A binder for this site on a putative GCN5-like N-acetyltransferase from Burkholderia had to satisfy several kinds of chemistry at once. A strand edge offered backbone hydrogen bonds, a neighbouring helix presented aromatic side chains, and acidic residues lay close to greasy ones. The binder was a nanobody, and both chains are numbered sequentially rather than by an antibody scheme. All structures and binding effects described here were computed, not measured.

Target: MKTSGILICELRSSDHVTIALLLQQLGYRTTPALVLQKIEAMLPSPMDEITVASVREEVIGSISLHVLPLFHVAGSLGRITSMVVDERYRGNGVGNALIDAAEHWFRQVGCVRLEVTSGDHRQAAHPSTSAMVS

Starting nanobody: EVQLVESGGGLVQPGGSLRLSCAASGSRSGIYGMAWYRQAPGKGRELVAGIISKGITNYADSVKGRFTISRDNAKNTLYLQMNSLRPEDTAVYYCAFERKVVGEPEPYIYWGQGTLVTVSS

Predicted structure:
């Protein structure tokens, strides 16, 4: 009920500061400048996408999506390389909603397989990252 | 919270063109996309064209090749270029911004007020 105001949205480049802070909550040694560099490379690319969760225009979660070729079959591989949810919002379905949006987008772009490549520390912020195709 | 302002409707002869615009104020675009719908008198509201991030589009079969959806993310504005208009295109056209709200099973749709397009000789 309290989470009814949390939206799954497209990224803006101005979100880089907040995303860097979220990644730092997970223990990554990153900076706003590095995150901005990655966002600027991904925004014009049709093969890469960043989806955010926001409340009252403030980003409280993000997920990075990438499309890779599969040599041996028709269709493409969808890969999630990062997902973060603000510690204040964990356990409220945000991570699941980000993954559901990712699956939707991957289907629209022709992905036939999903993989998660996680470098995080197995924090509770990603309770469903072990799901294979879901 | 979201205000959608449509413009560009009017009366046009068959074979003519119109360009519809929809400006959205103060809000982030949803990943499920933005769309134009239309409702002819006595009919239900139907999808005309949709667009999601990275420019992926879909069109109703009745408008393919004649209509083009596009958006300007900097202005948060959605467009529909309508060419080769026919009398059966006569309808009220609605801008729609679809949003996924965490915890809700279906996307929430924000609707504009609609703009009338009349195609008549």
């Amino acid at each position: 009920m309290k989470t009814s105001g949390i939206l799954i949205c497209e990224l803006r480049s101005s979100d880089h500061v907040t995303i860097a802070l979220l990644l730092q909550q997970l223990g990554y040694r990153t900076t706003p400048a590095l995150v901005l560099q990655k966002i600027e490379a991904m925004l014009p690319s049709p093969m890469d996408e960043i989806t955010v969760a926001s409340v009252r225009e403030e980003v409280i979660g993000s997920i990075s999506l990438h499309v890779l070729p599969l040599f041996h079959v028709a269709g493409s591989l969808g890969r999630i390389t990062s997902m973060v949810v603000d510690e204040r919002y964990r356990g409220n379905g945000v991570g699941n909603a980000l993954i559901d949006a990712a699956e939707h987008w991957f289907r629209q772009v022709g992905c036939v397989r999903l993989e998660v490549t996680s470098g995080d520390h197995r924090q509770a912020a990603h309770p469903s990252t072990s799901a294979m195709v879901s | 919270e979201v205000q959608l302002v449509e413009s560009g409707g009017g009366l046009v002869q068959p074979g003519g063109s119109l360009r519809l615009s929809c400006a959205a104020s103060g809000s982030r675009s949803g990943i499920y996309g933005m769309a134009w719908y239309r409702q002819a008198p006595g009919k239900g509201r139907e999808l005309v064209a949709g667009i999601i991030s990275k420019g992926i589009t879909n069109y109703a079969d009745s408008v393919k090749g004649r209509f083009t959806i596009s958006r300007d993310n900097a202005k948060n504005t959605l467009y529909l270029q309508m060419n080769s208009l026919r009398p059966e295109d006569t309808a009220v056209y609605y801008c729609a911004f679809e949003r996924k709200v965490v915890g809700e099973p279906e996307p929430y749709i924000y609707w504009g007020q609609g703009t009338l397009v009349t195609v008549s000789s």

At the outset, the nanobody's CDR1 lay against target residues I8 to R12, CDR2 reached target E49 and Q108, and CDR3 paired its backbone with target I6 and I8. Each design was compared with its parent, the best sequence up to that point.

The first design, Y32F/R99Q/Y108R, was predicted to bind better and became the parent. In CDR1, F32 rested on target H104 as the tyrosine had. In CDR3, Q99 kept the arginine's contact with target L7, and position 108 made no lasting contact before or after. These similar contacts did not explain the gain.

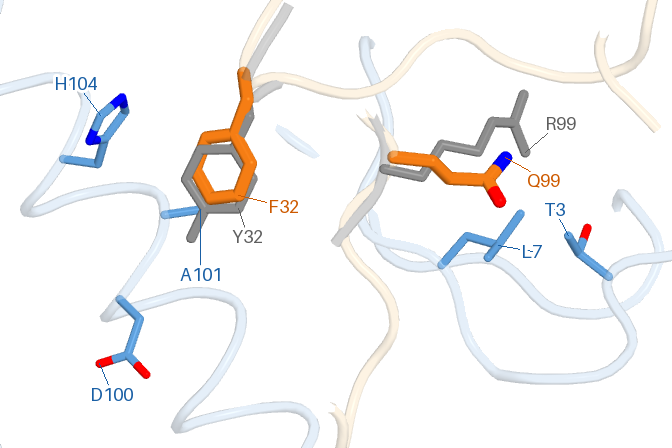
Y32F and R99Q near target L7 and H104, with old side chains gray, new ones orange and target residues blue. Dashes in these pictures mark polar contacts in a single prediction; only those that persist from model to model count as bonds in the text.

With S27R/I56M, predicted affinity decreased. CDR1 position 27 still only grazed target R12 and E57, and CDR2 position 56 still touched target V109. The binder's S53 lost a hydrogen bond to target W105, so the longer side chains may have disturbed their surroundings without adding anything.

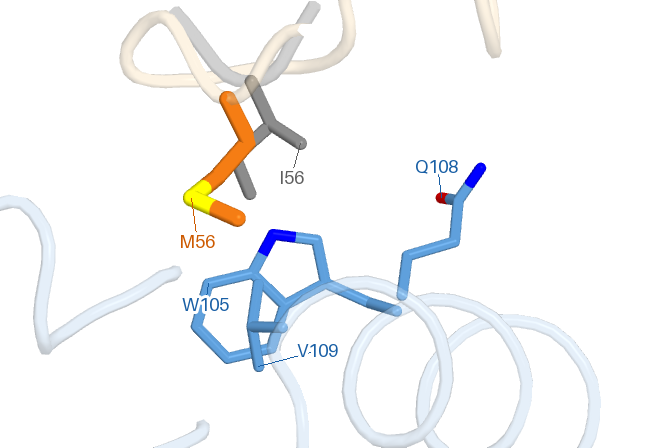
I56M beside target W105, Q108 and V109.

R28Y/K54F was predicted to bind far more weakly. In CDR1, R28 had formed a salt bridge with target D15 and lain against C9 and R12, whereas tyrosine found no stable partner. In CDR2, K54 had donated hydrogen bonds to the backbone of target M42, L43, S45 and D48, a cluster of carbonyls well suited to an ammonium group. Phenylalanine could donate none, and it settled on target C9 and E10 as the nanobody shifted.

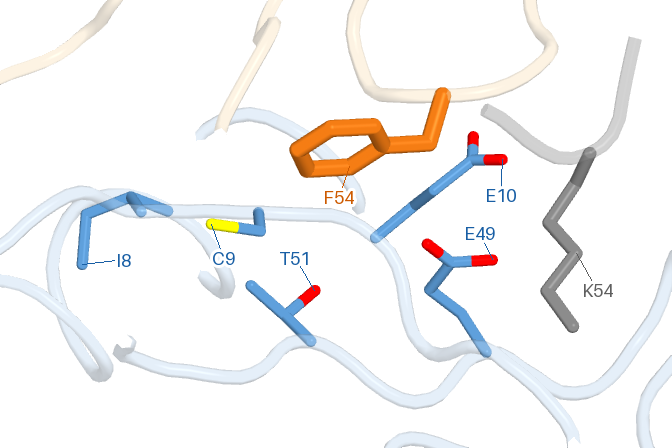
K54F near target C9, E10 and E49, with the old binder superposed on the new pose.

The single CDR2 edit S53E reduced predicted binding. Serine had hydrogen-bonded to target E49 and W105. Glutamate lost those bonds and put a negative charge beside target E10 and E49, so repulsion was a likely cause.

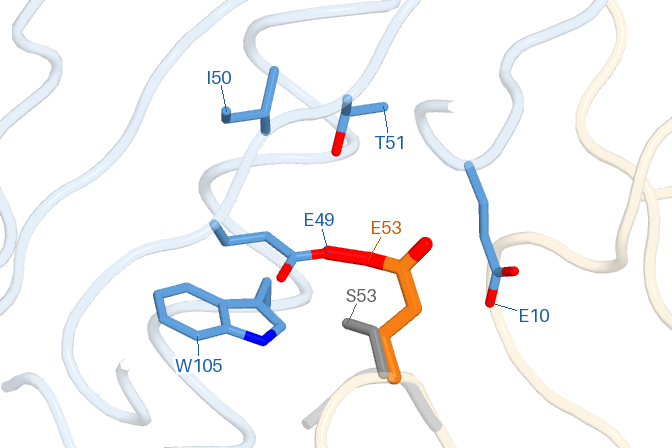
S53E beside target E10, E49 and W105.

For S29A/S53Y/K54T, predicted binding was essentially unchanged, and the parent was retained. The nanobody moved: CDR1 position 29 lost its backbone bond to target E10, T54 lacked the lysine's bonds, and R28 left target D15. Meanwhile Y53 hydrogen-bonded to target T51, and the binder's K75 paired with target E10. The new contacts apparently offset the losses.

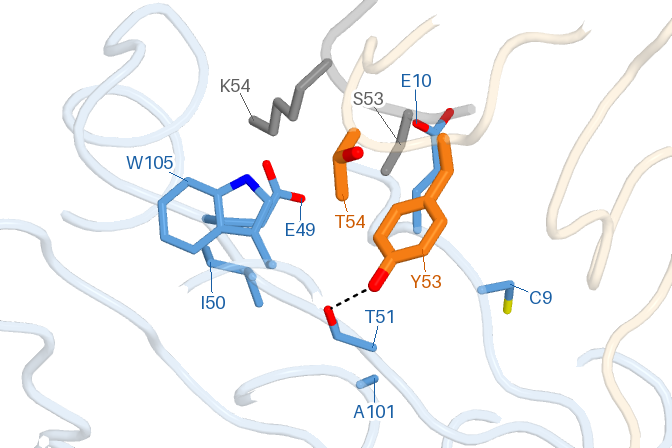
S53Y and K54T near target E10, E49, T51 and W105, with the old binder superposed on the new pose.

S53T/K54P/Q99V was far inferior by the score. T53 touched target W105 without the serine's hydrogen bonds, P54 made no persistent contact, and V99 scarcely reached target L7. Proline cannot donate hydrogen bonds, and losing the lysine's network with little in return plausibly contributed.

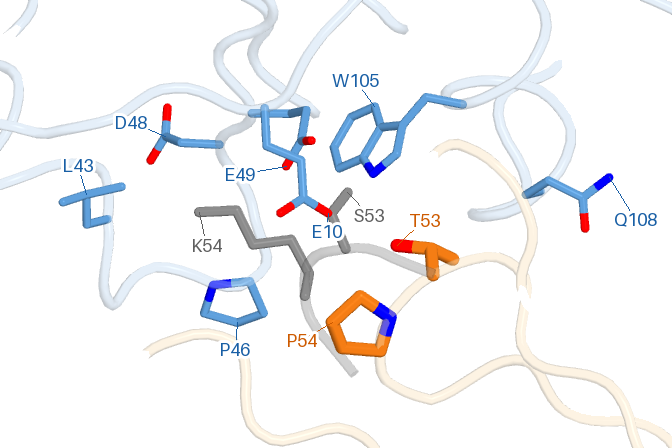
S53T and K54P near target L43, D48, E49 and W105.

S53Y/V101E increased predicted affinity and was carried forward. With K54 still present, Y53 lay against target E49, H104 and W105, hydrogen-bonding to H104 and to the backbone of A101 and W105. In CDR3, valine had only touched target L7, while the binder's E101 also reached T3 and bonded to the backbone of S4 and G5. Both edits added polar contacts, and their shares of the gain could not be separated.

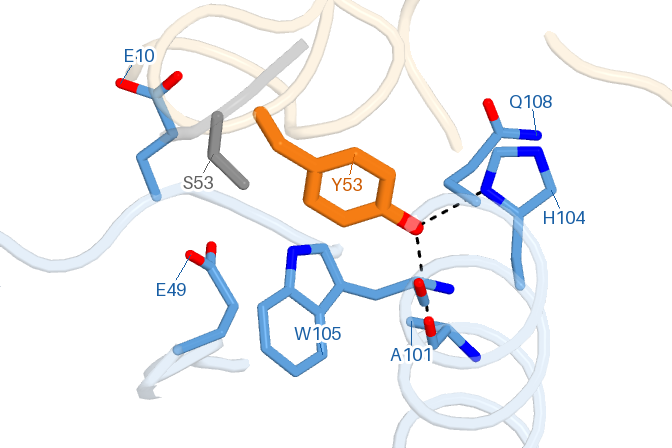
S53Y among target E49, A101, H104 and W105.

I52M, in CDR2, was predicted to bind worse. Both residues lay against target Q108, so the contacts gave no clear reason. The stiffer, branched isoleucine may have supported the loop better.

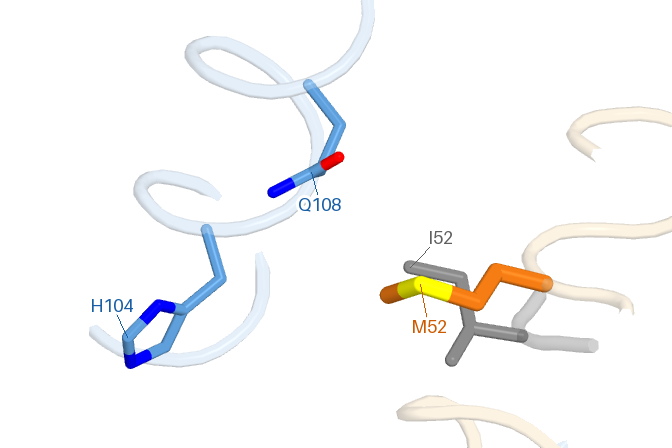
I52M beside target H104 and Q108.

S29I/G30S/E101Y left predicted binding about the same and was not adopted. I29 preserved the backbone bond to target E10, which needs no particular side chain, and CDR1 position 30 remained at the margin of the interface. Y101 traded the glutamate's hydrogen bonds for contact with target G5 and L7, suggesting that those bonds were replaceable.

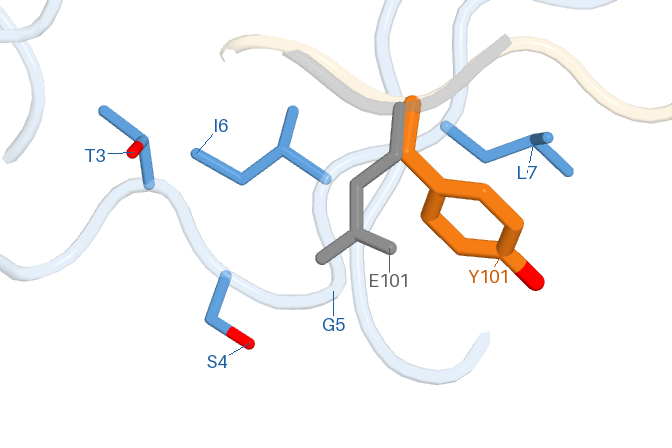
E101Y alongside target residues T3 to L7.

The CDR3 edit E98V was superior by the score and gave the next parent. Neither residue made a lasting target contact. Valine favors extended backbone conformations and might have steadied the loop, but the interface itself offered no explanation.

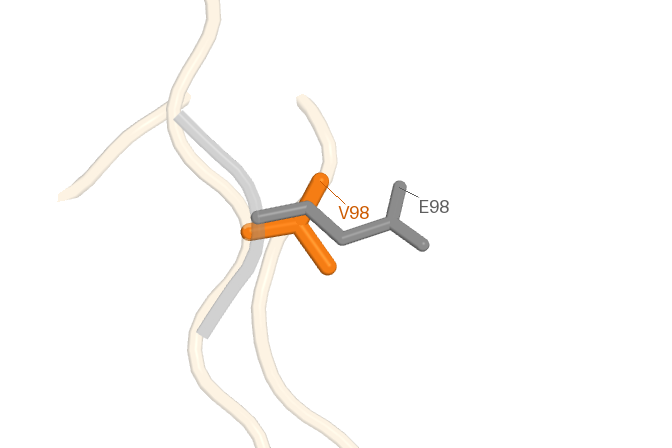
E98V, with no target residue close enough to be drawn.

Predicted affinity fell sharply with R28A/I52E. Alanine gave up all the arginine's contacts, including the salt bridge to target D15, and neighbouring S29 lost its backbone bond to target E10. E52 hydrogen-bonded to target H104 instead of resting on Q108. The loosening of CDR1 suggested that R28 helped hold that loop, although either edit could have been costly.

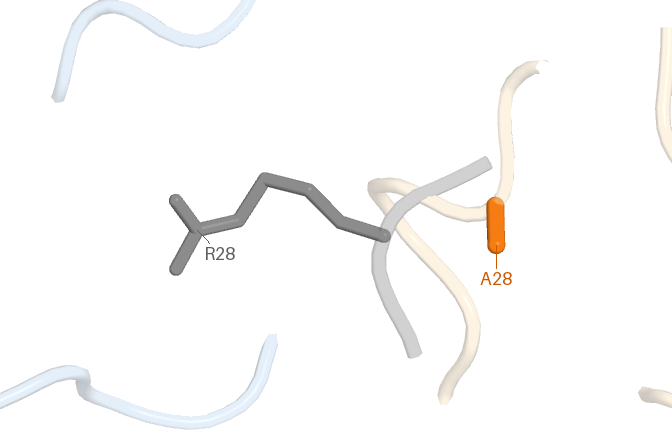
R28A, with the old binder superposed on the new pose and no target residue close enough to be drawn.

S29M/Y53L was predicted to bind more weakly. M29 kept the backbone bond to target E10. L53 touched target E10, E49 and W105, but lost H104 and all the tyrosine's hydrogen bonds, making it the likelier source of the decline.

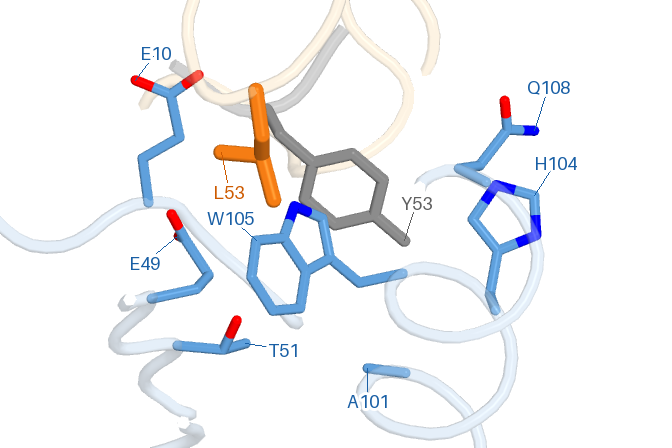
Y53L among target E10, E49, H104 and W105.

Y53Q on its own also reduced predicted binding. Glutamine hydrogen-bonded to target E49 and T51 and touched W105, but no longer engaged A101 or H104. Polarity alone was apparently insufficient, and the tyrosine's reach toward the helix seemed to matter.

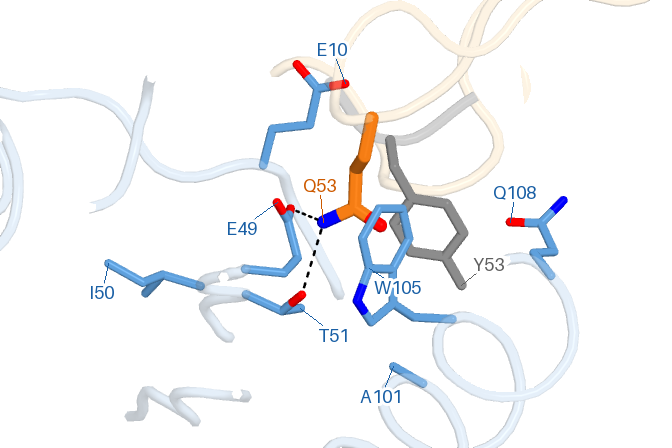
Y53Q near target E49, T51, A101 and W105.

The design R28L/Y53W/K54R was predicted to bind much worse. L28 held no steady contact, and S29 again lost its bond to target E10. W53 covered the tyrosine's patch without its hydrogen bonds. R54 gained a salt bridge to target E49 but kept only the D48 bond from the lysine's backbone network. Preserving aromatic character and charge at the CDR2 positions did not preserve their bonding.

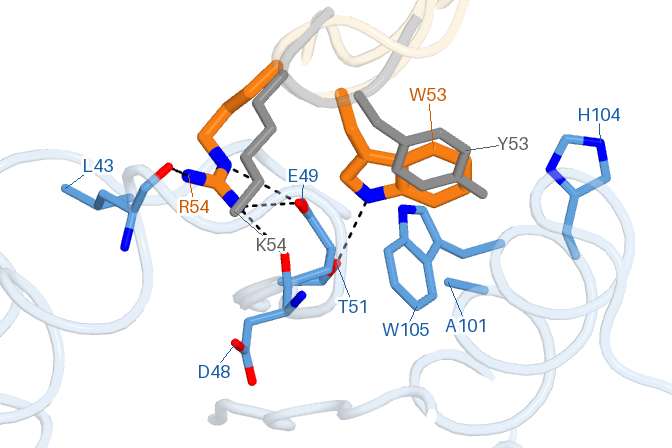
Y53W and K54R near target L43, D48, E49, H104 and W105.

G30I/I52V produced a large decrease in predicted affinity. I30 only brushed target E10, the shorter V52 nearly lost target Q108, and the binder's I31 left target A101. Since serine had been tolerated at position 30, branched bulk there may have strained CDR1, though the valine could also have been responsible.

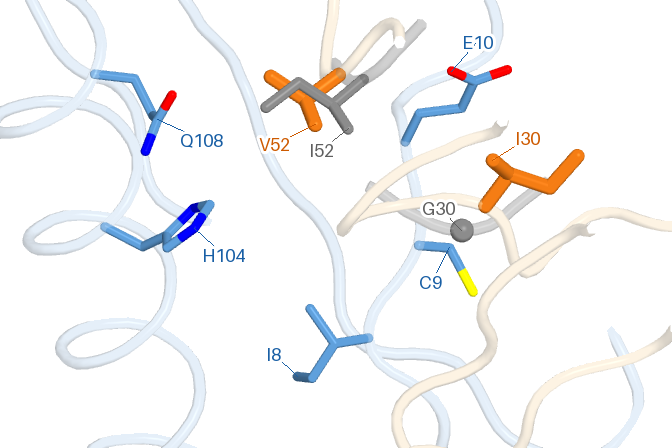
G30I and I52V near target I8, E10 and Q108.

With Y53S/E101Y, predicted binding was greatly reduced. S53 bonded only to target E49, abandoning the helix, and Y101 lost the glutamate's bonds to target T3, S4 and G5. E101Y had been tolerated in an earlier combination, which pointed toward position 53 as the larger loss.

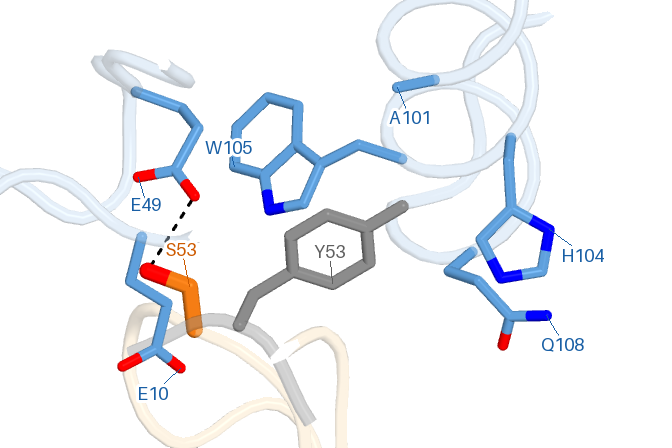
Y53S near target E49, A101, H104 and W105.

K100G, in CDR3, was inferior by the score. Glycine kept the backbone bond to target I8 but lost the lysine's side-chain contact with it. The binder's E101 and V102 also lost their bonds to target S4, consistent with a more flexible loop.

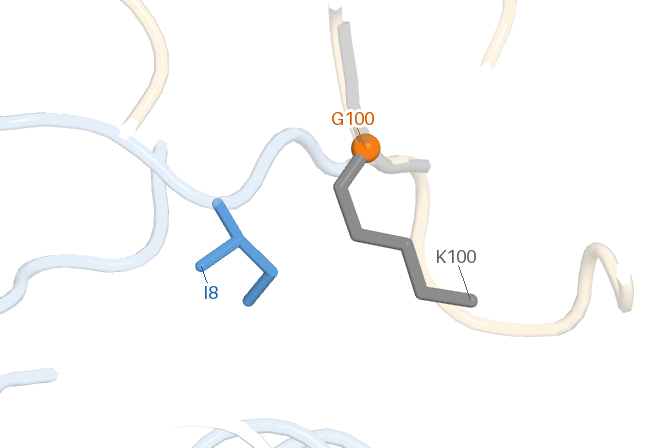
K100G beside target I8.

The best design overall was Y32F/S53Y/E98V/R99Q/V101E/Y108R. It was predicted to bind far more tightly than the starting nanobody, with a confidently modelled interface.

Final nanobody: EVQLVESGGGLVQPGGSLRLSCAASGSRSGIFGMAWYRQAPGKGRELVAGIIYKGITNYADSVKGRFTISRDNAKNTLYLQMNSLRPEDTAVYYCAFVQKEVGEPEPRIYWGQGTLVTVSS

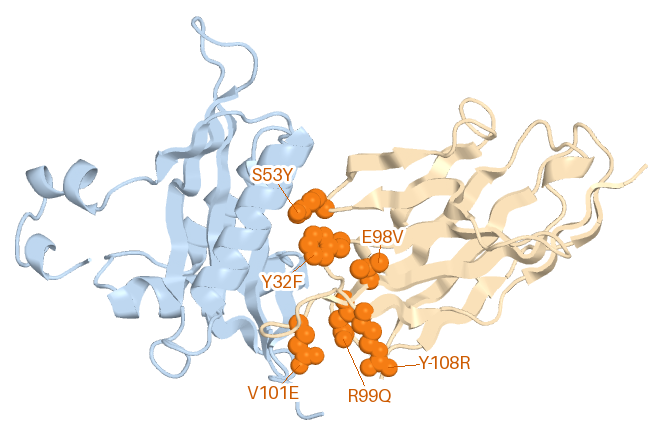
The final complex, with the target pale blue, the binder pale orange and side chains that differ from the start as orange spheres.

Taken together, the predictions favored arginine at binder position 28 to reach target D15, tyrosine at 53 to combine packing and hydrogen bonding at target H104 and W105, and lysine at 54 for the target's carbonyl cluster. Backbone bonds from binder positions 29, 100 and 102 secured target E10, I8 and I6, supported by hydrophobic contacts from the binder's I31 and V102 and a salt bridge from framework R71 to target E10. The predictions also preferred isoleucine at binder position 52 and valine over glutamate at 98, while 29 and 101 allowed some variety. They argued against negative charge at 53 and glycine at 100, and, less directly, against bulk at 30 or removing R28 or K54 without compensating contacts.